Engineer: A lone arginine stands out on a mostly helical patch of our target, TsaB, the dimerization subunit of a tRNA threonylcarbamoyltransferase complex from a Clostridiaceae bacterium. The binder is a nanobody, and numbering is sequential along each chain.

The target sequence is MLILTIDTSCSQMGVSLNEDNIILAEETINNKKTHSVKLMPAVDNVLTASNKVIDDVDLFAVVNGPGSFTGLRIGVSTAKAFAYTLDKPVIGVNTLDYLARSAANYKGLICPIIDARNDFVFFSLYRGNERIYDYKVDKVEWLFSLLEDFDEEVMFTGDGVLVHRETLKLKLGEKYKENAYPLLLGKPSFIADIAREKYESGQVDSDIEVYYMRKSQAERMKEEKAGKACK

The starting nanobody is QVQLQESGGGLVQAGGSLRLSCAASGNIDSIDFMGWYRQAPGKEREFVAGILGRITYYADSVKGRFTISRDNAKNTVYLQMNSLKPEDTAVYYCAALEIVEGLIYWGQGTQVTVSS

What can we know about this pair?

Analyst: All structures and binding effects here are computed estimates that only experiments could confirm. The starting nanobody has no reliable modelled pose. Each candidate is compared with the parent sequence, meaning the best design so far.

Engineer: I only have budget for candidates that improve binding. Does Leu52→Gln, Arg54→Asp and Ile55→Leu in CDR2, with Ile99→Leu in CDR3, qualify?

Analyst: It doesn't; predicted binding goes down. Neither this candidate nor the parent sequence docks convincingly, so contacts can't explain the difference.

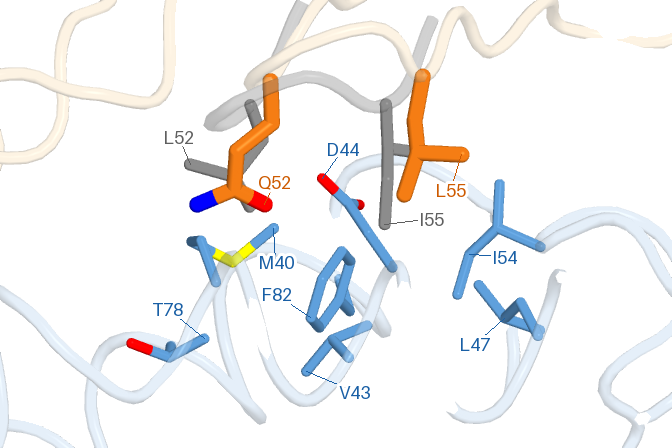
Binder substitutions Ile55→Leu and Leu52→Gln near target Met40, Ile54 and Phe82, with old side chains gray, new ones orange and target residues blue. Dashes in these pictures mark polar contacts in a single prediction; the description keeps to bonds found in a majority of the models.

Engineer: Do Gly53→Arg, Tyr57→Arg and Tyr58→His in CDR2, plus Val100→Gln in CDR3, leave binding intact?

Analyst: No, they are predicted to impair it. Again there is no trustworthy pose to interpret, and we keep the starting sequence.

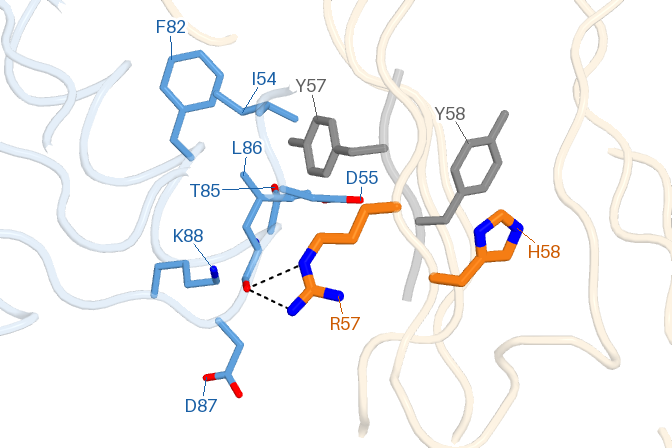
Binder Tyr57→Arg and Tyr58→His near target Ile54, Asp55, Phe82 and Leu86.

Engineer: How would Leu52→Phe, Tyr57→Leu, Ile99→Val and Ile104→Tyr change engagement with the target?

Analyst: They greatly strengthen predicted engagement, and a defined pose appears. In CDR2, Phe52 nestles against target Met40, Thr78, Ala81 and Phe82, while Leu57 meets target Ile54, Phe82, Thr85 and Leu86. In CDR3, Val99 rests on target Ile74, and Tyr104 grazes target Ala81.

Nonpolar side chains covering a greasy helical surface are a plausible explanation, though no single substitution can take the credit. All four carry forward as the new parent sequence.

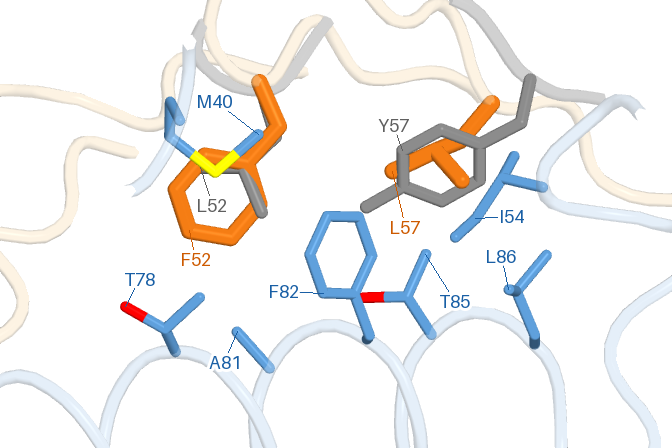
Binder Tyr57→Leu and Leu52→Phe with target Met40, Ile54, Phe82 and Leu86.

Engineer: Is the Tyr104→Pro candidate better, worse or the same as the parent sequence?

Analyst: Much worse, by prediction, and the pose becomes uncertain. Tyr104 only brushes target Ala81, so losing that contact seems too small a cause. Proline restricts the backbone and lacks an amide hydrogen, which may distort the base of CDR3.

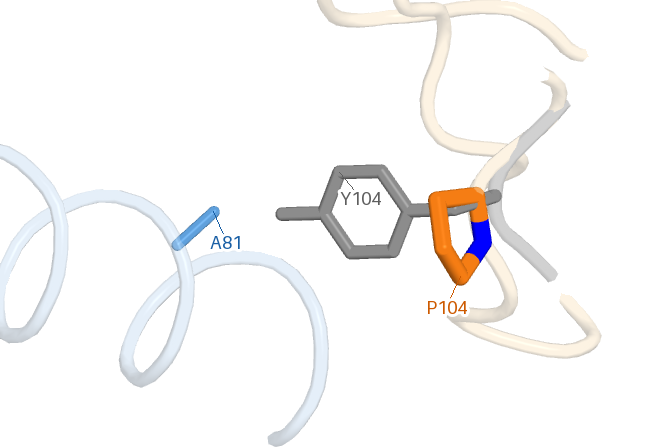
Binder Tyr104→Pro beside target Ala81, with the variant laid onto the earlier design's pose.

Engineer: Does Val100→Glu earn a place in my budget?

Analyst: It does; predicted binding goes up. Val100 lies against target Ile74, with its backbone hydrogen-bonded to target Arg73. Glu100 keeps both interactions, and also touches and hydrogen-bonds to target Ser36. Next door, binder Val99 gains contact with target Ser77.

Glutamate probably suits this spot because its carbon stem can cover the isoleucine while its carboxylate reaches a hydroxyl. It joins the parent sequence.

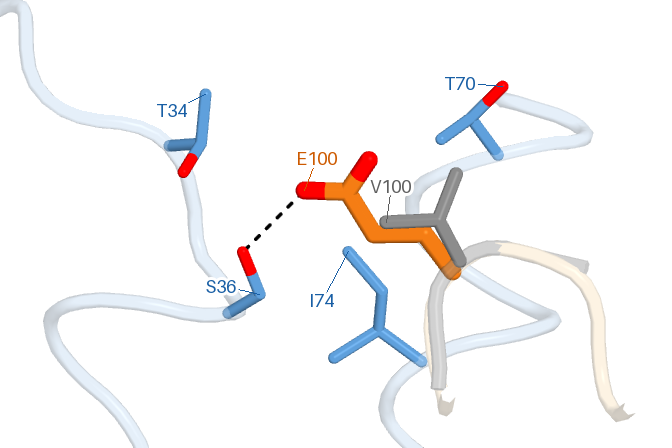
Binder Val100→Glu among target Thr34, Ser36, Thr70 and Ile74.

Engineer: Does binding survive Leu97→Ile, Glu100→Asp, Gly102→His and Tyr104→Phe, all in CDR3?

Analyst: No, it is predicted to suffer badly, and no dependable pose remains. In the parent sequence, Leu97, Gly102 and Tyr104 only skim the target helix bearing Arg73, Ser77 and Ala81. The shorter Asp100 might fall short of target Ser36, or histidine might crowd the space glycine leaves, but these effects can't be separated.

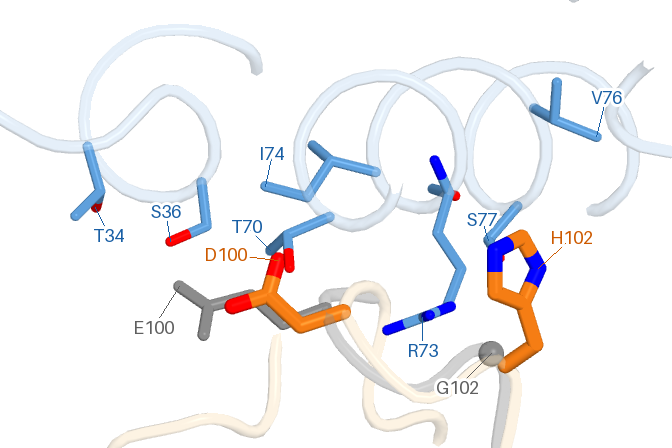
Binder Glu100→Asp and Gly102→His near target Ser36, Arg73, Ile74 and Ser77, with the variant laid onto the earlier design's pose.

Engineer: What would Val99→Met do to engagement?

Analyst: It sharply weakens modelled engagement. Valine touches target Ile74 and Ser77, whereas methionine keeps only Ile74. Binder Glu100 also loses its hydrogen bond and packing with target Ser36, and a new contact between binder Asp32 and target Met40 doesn't compensate. I infer that the longer side chain shifts the loop and unseats its neighbor. Val99 stays.

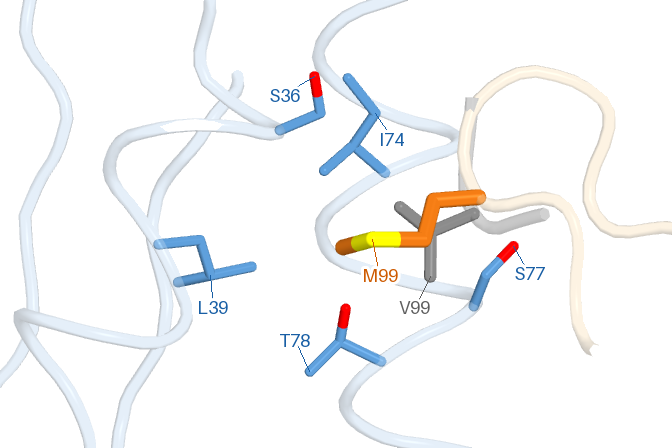
Binder Val99→Met with target Ser36, Ile74 and Ser77.

Engineer: Where does a candidate with Phe52→Tyr, Gly53→Ser, Leu97→Arg and Glu100→Lys stand against the parent sequence?

Analyst: Far worse in predicted binding, with no credible pose. It adds hydroxyls where Phe52 and Gly53 approach target Met40, and positive charges to a loop facing target Arg73. Lysine also can't accept a hydrogen bond from target Ser36 as glutamate can. Any of these could contribute.

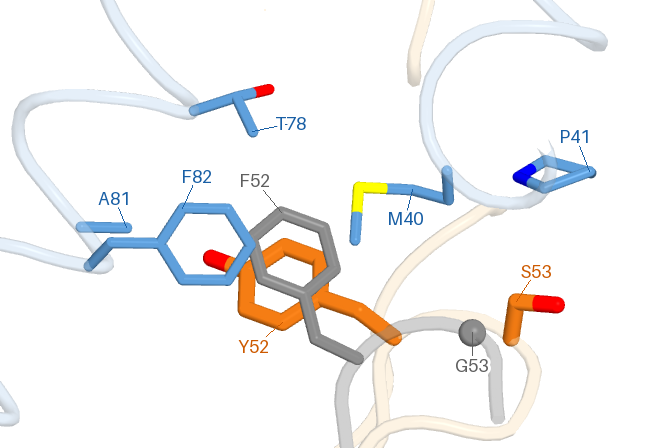
Binder Phe52→Tyr and Gly53→Ser near target Met40, Thr78, Ala81 and Phe82.

Engineer: Is Phe33→Tyr, in CDR1, worth my budget?

Analyst: It isn't; computed binding drops. Either ring makes only glancing contact with target Thr85. Binder Leu57 gains packing with that threonine, and target Ser77 trades binder Val99 for Leu97. The hydroxyl may nudge the loops, but these mixed changes don't clearly explain the loss.

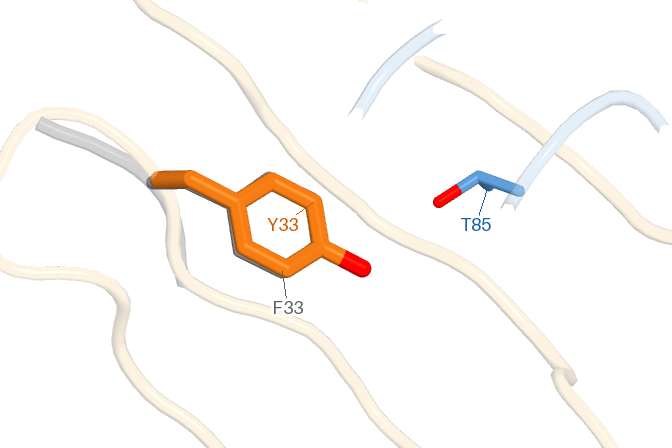
Binder Phe33→Tyr beside target Thr85.

Engineer: Does Tyr104→Trp leave binding intact?

Analyst: Yes, predicted binding is essentially untouched. Tryptophan just brushes target Ala81, as tyrosine does. This peripheral position seems to accept a larger ring, which fits the idea that proline's trouble lies in the backbone. With nothing gained, Tyr104 stays.

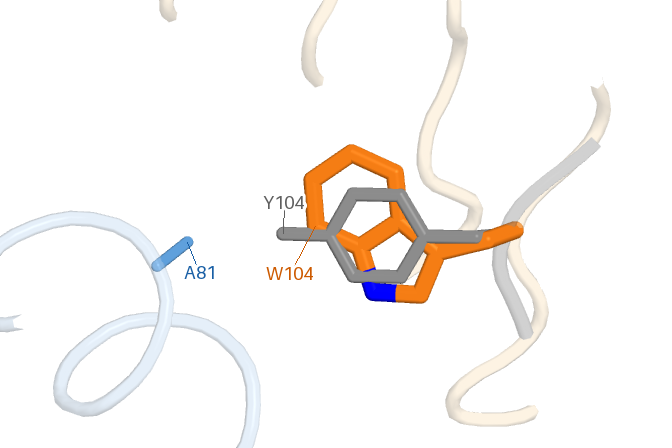
Binder Tyr104→Trp beside target Ala81.

Engineer: How would Glu101→Leu, in CDR3, change engagement?

Analyst: It leaves predicted engagement about the same. Glu101 forms a salt bridge with target Arg73, which leucine hardly reaches. Meanwhile, binder Leu97 settles against target Ser77, and binder Val99 gains a backbone-to-backbone hydrogen bond with target Ile74. Those gains may offset the loss, or the salt bridge may be worth little, as is common near solvent. The parent sequence keeps Glu101.

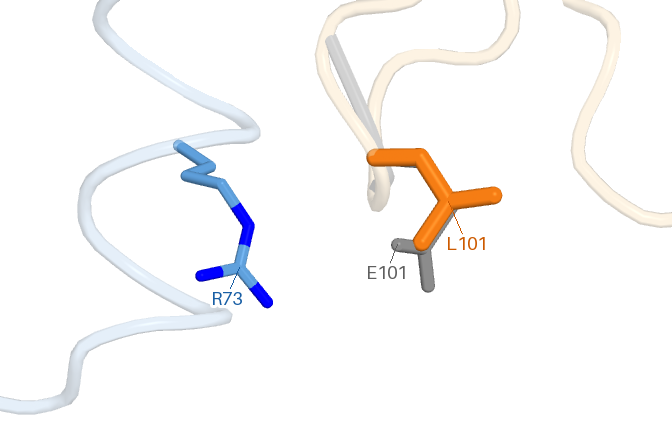
Binder Glu101→Leu beside target Arg73.

Engineer: Is Phe52→Trp better, worse or the same?

Analyst: Much worse, as modelled. Tryptophan still meets target Met40, Ala81 and Phe82, but exchanges Thr78 for Thr85. Binder Asp32 picks up target Met40, and binder Ile55 picks up target Val43 and Asp44, while binder Val99 leaves target Ser77. The bigger ring probably shifts how the nanobody sits, so extra contacts needn't mean a better fit. Phe52 remains.

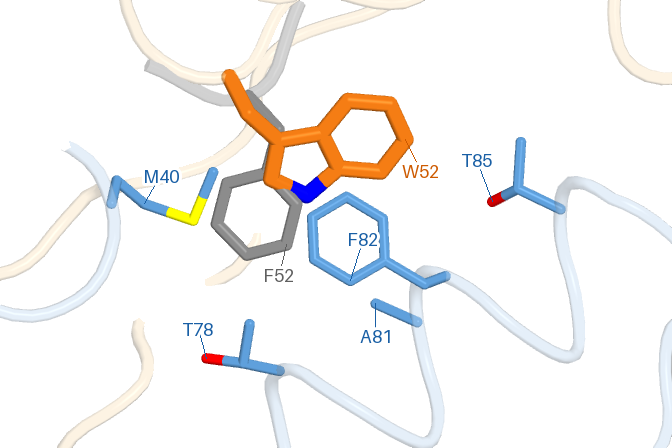
Binder Phe52→Trp with target Met40, Thr78, Ala81, Phe82 and Thr85.

Engineer: Would Asp32→Ser, in CDR1, qualify for funding?

Analyst: It wouldn't; binding is expected to fall. Aspartate lightly touches target Ser36, while serine grazes target Met40 and Thr78 instead. Binder Leu57, Leu97 and Val99 gain interactions, but Phe52 loses target Thr78 and Leu57 loses target Phe82. Asp32 may therefore help indirectly, by positioning the hydrophobic contacts of CDR2.

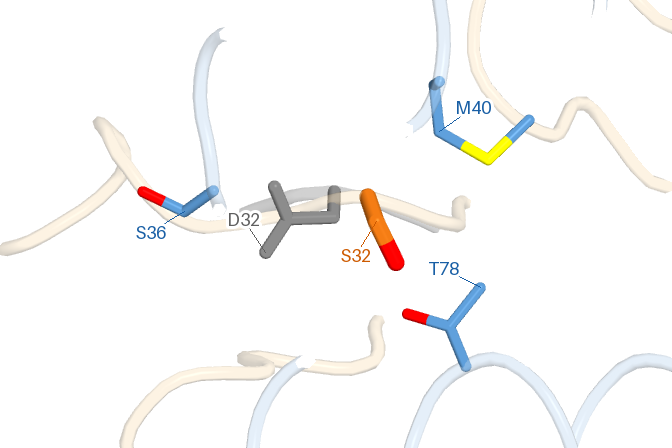
Binder Asp32→Ser near target Ser36, Met40 and Thr78.

Engineer: Does binding hold up with Arg54→Tyr, Ile55→Phe, Val99→Trp and Glu101→Gln?

Analyst: No, the prediction is a severe loss, with no reliable pose. The candidate gives up the salt bridges from binder Arg54 to target Asp44 and from binder Glu101 to target Arg73. It also puts bulky rings where binder Ile55 meets target Ile54 and Phe82, and where binder Val99 meets target Ile74 and Ser77. The methionine result makes Trp99 a suspect, and the leucine result makes Gln101 a less likely one, but neither is isolated here.

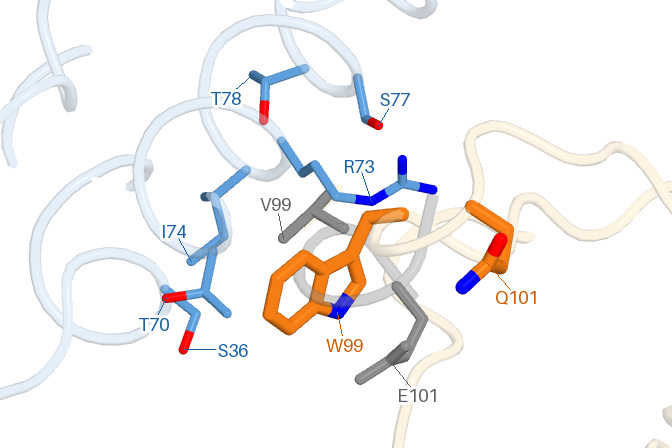
Binder Val99→Trp and Glu101→Gln near target Ser36, Arg73, Ile74 and Ser77.

Engineer: How would Thr56→Ile, in CDR2, affect engagement?

Analyst: It greatly weakens predicted engagement. Threonine only skirts target Ile54, and isoleucine makes no lasting contact with the target. Neighboring binder Leu57 loses its hold on target Phe82. Threonine's hydroxyl may help shape the loop, though the contacts alone hardly account for so large a drop.

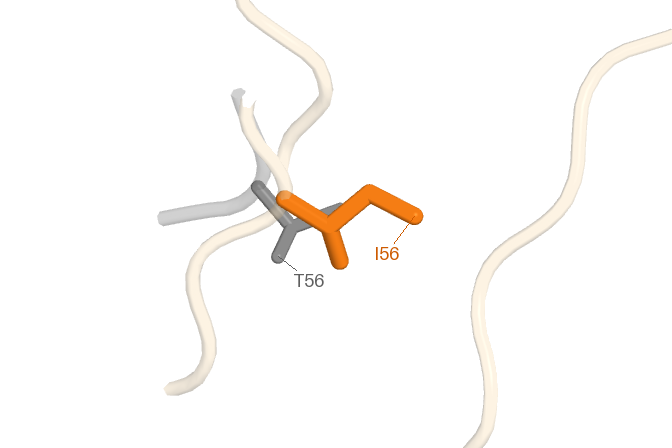
Close-up of binder Thr56→Ile, with no target residue near enough to be drawn.

Engineer: Which design comes out best overall?

Analyst: The one carrying Leu52→Phe, Tyr57→Leu, Ile99→Val, Val100→Glu and Ile104→Tyr. Its predicted binding is far better than the start's, and its interface is modelled with confidence.

Its sequence is QVQLQESGGGLVQAGGSLRLSCAASGNIDSIDFMGWYRQAPGKEREFVAGIFGRITLYADSVKGRFTISRDNAKNTVYLQMNSLKPEDTAVYYCAALEVEEGLYYWGQGTQVTVSS

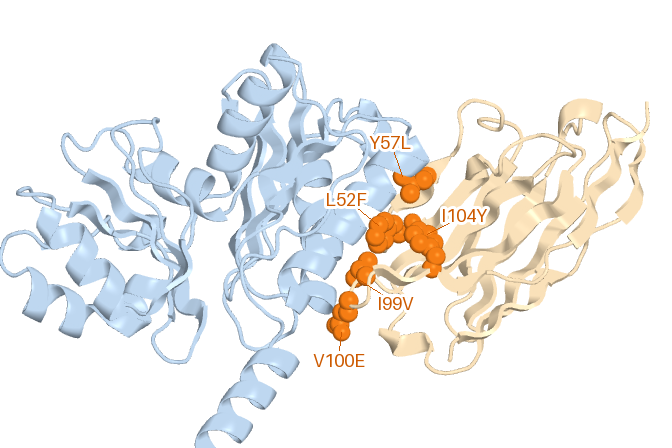
The whole final complex, with the target pale blue, the binder pale orange and side chains that differ from the start as orange spheres.

Engineer: So what does this target want from a binder?

Analyst: The predictions favor hydrophobic side chains of the right size around target Phe82. Binder Phe52 covers it along with target Met40, Thr78 and Ala81, while the aliphatic binder Ile55 and Leu57 bridge it to target Ile54. In CDR3, they favor a compact Val99 against target Ile74 and Ser77, and Glu100 reaching target Ser36 while its backbone bonds to target Arg73.

Binder Arg54 pairs with target Asp44, and framework residues Lys63 and Phe47 meet target Asp55 and Thr85 respectively, though none of the three is tested alone. The salt bridge from binder Glu101 appears replaceable, and binder position 104 accepts tyrosine or tryptophan.

On the binder, the predictions argue against extra bulk at 52 or 99 and against proline at 104. They also favor keeping Asp32, Phe33 and Thr56, which hardly touch the target but may hold the contacting residues in place.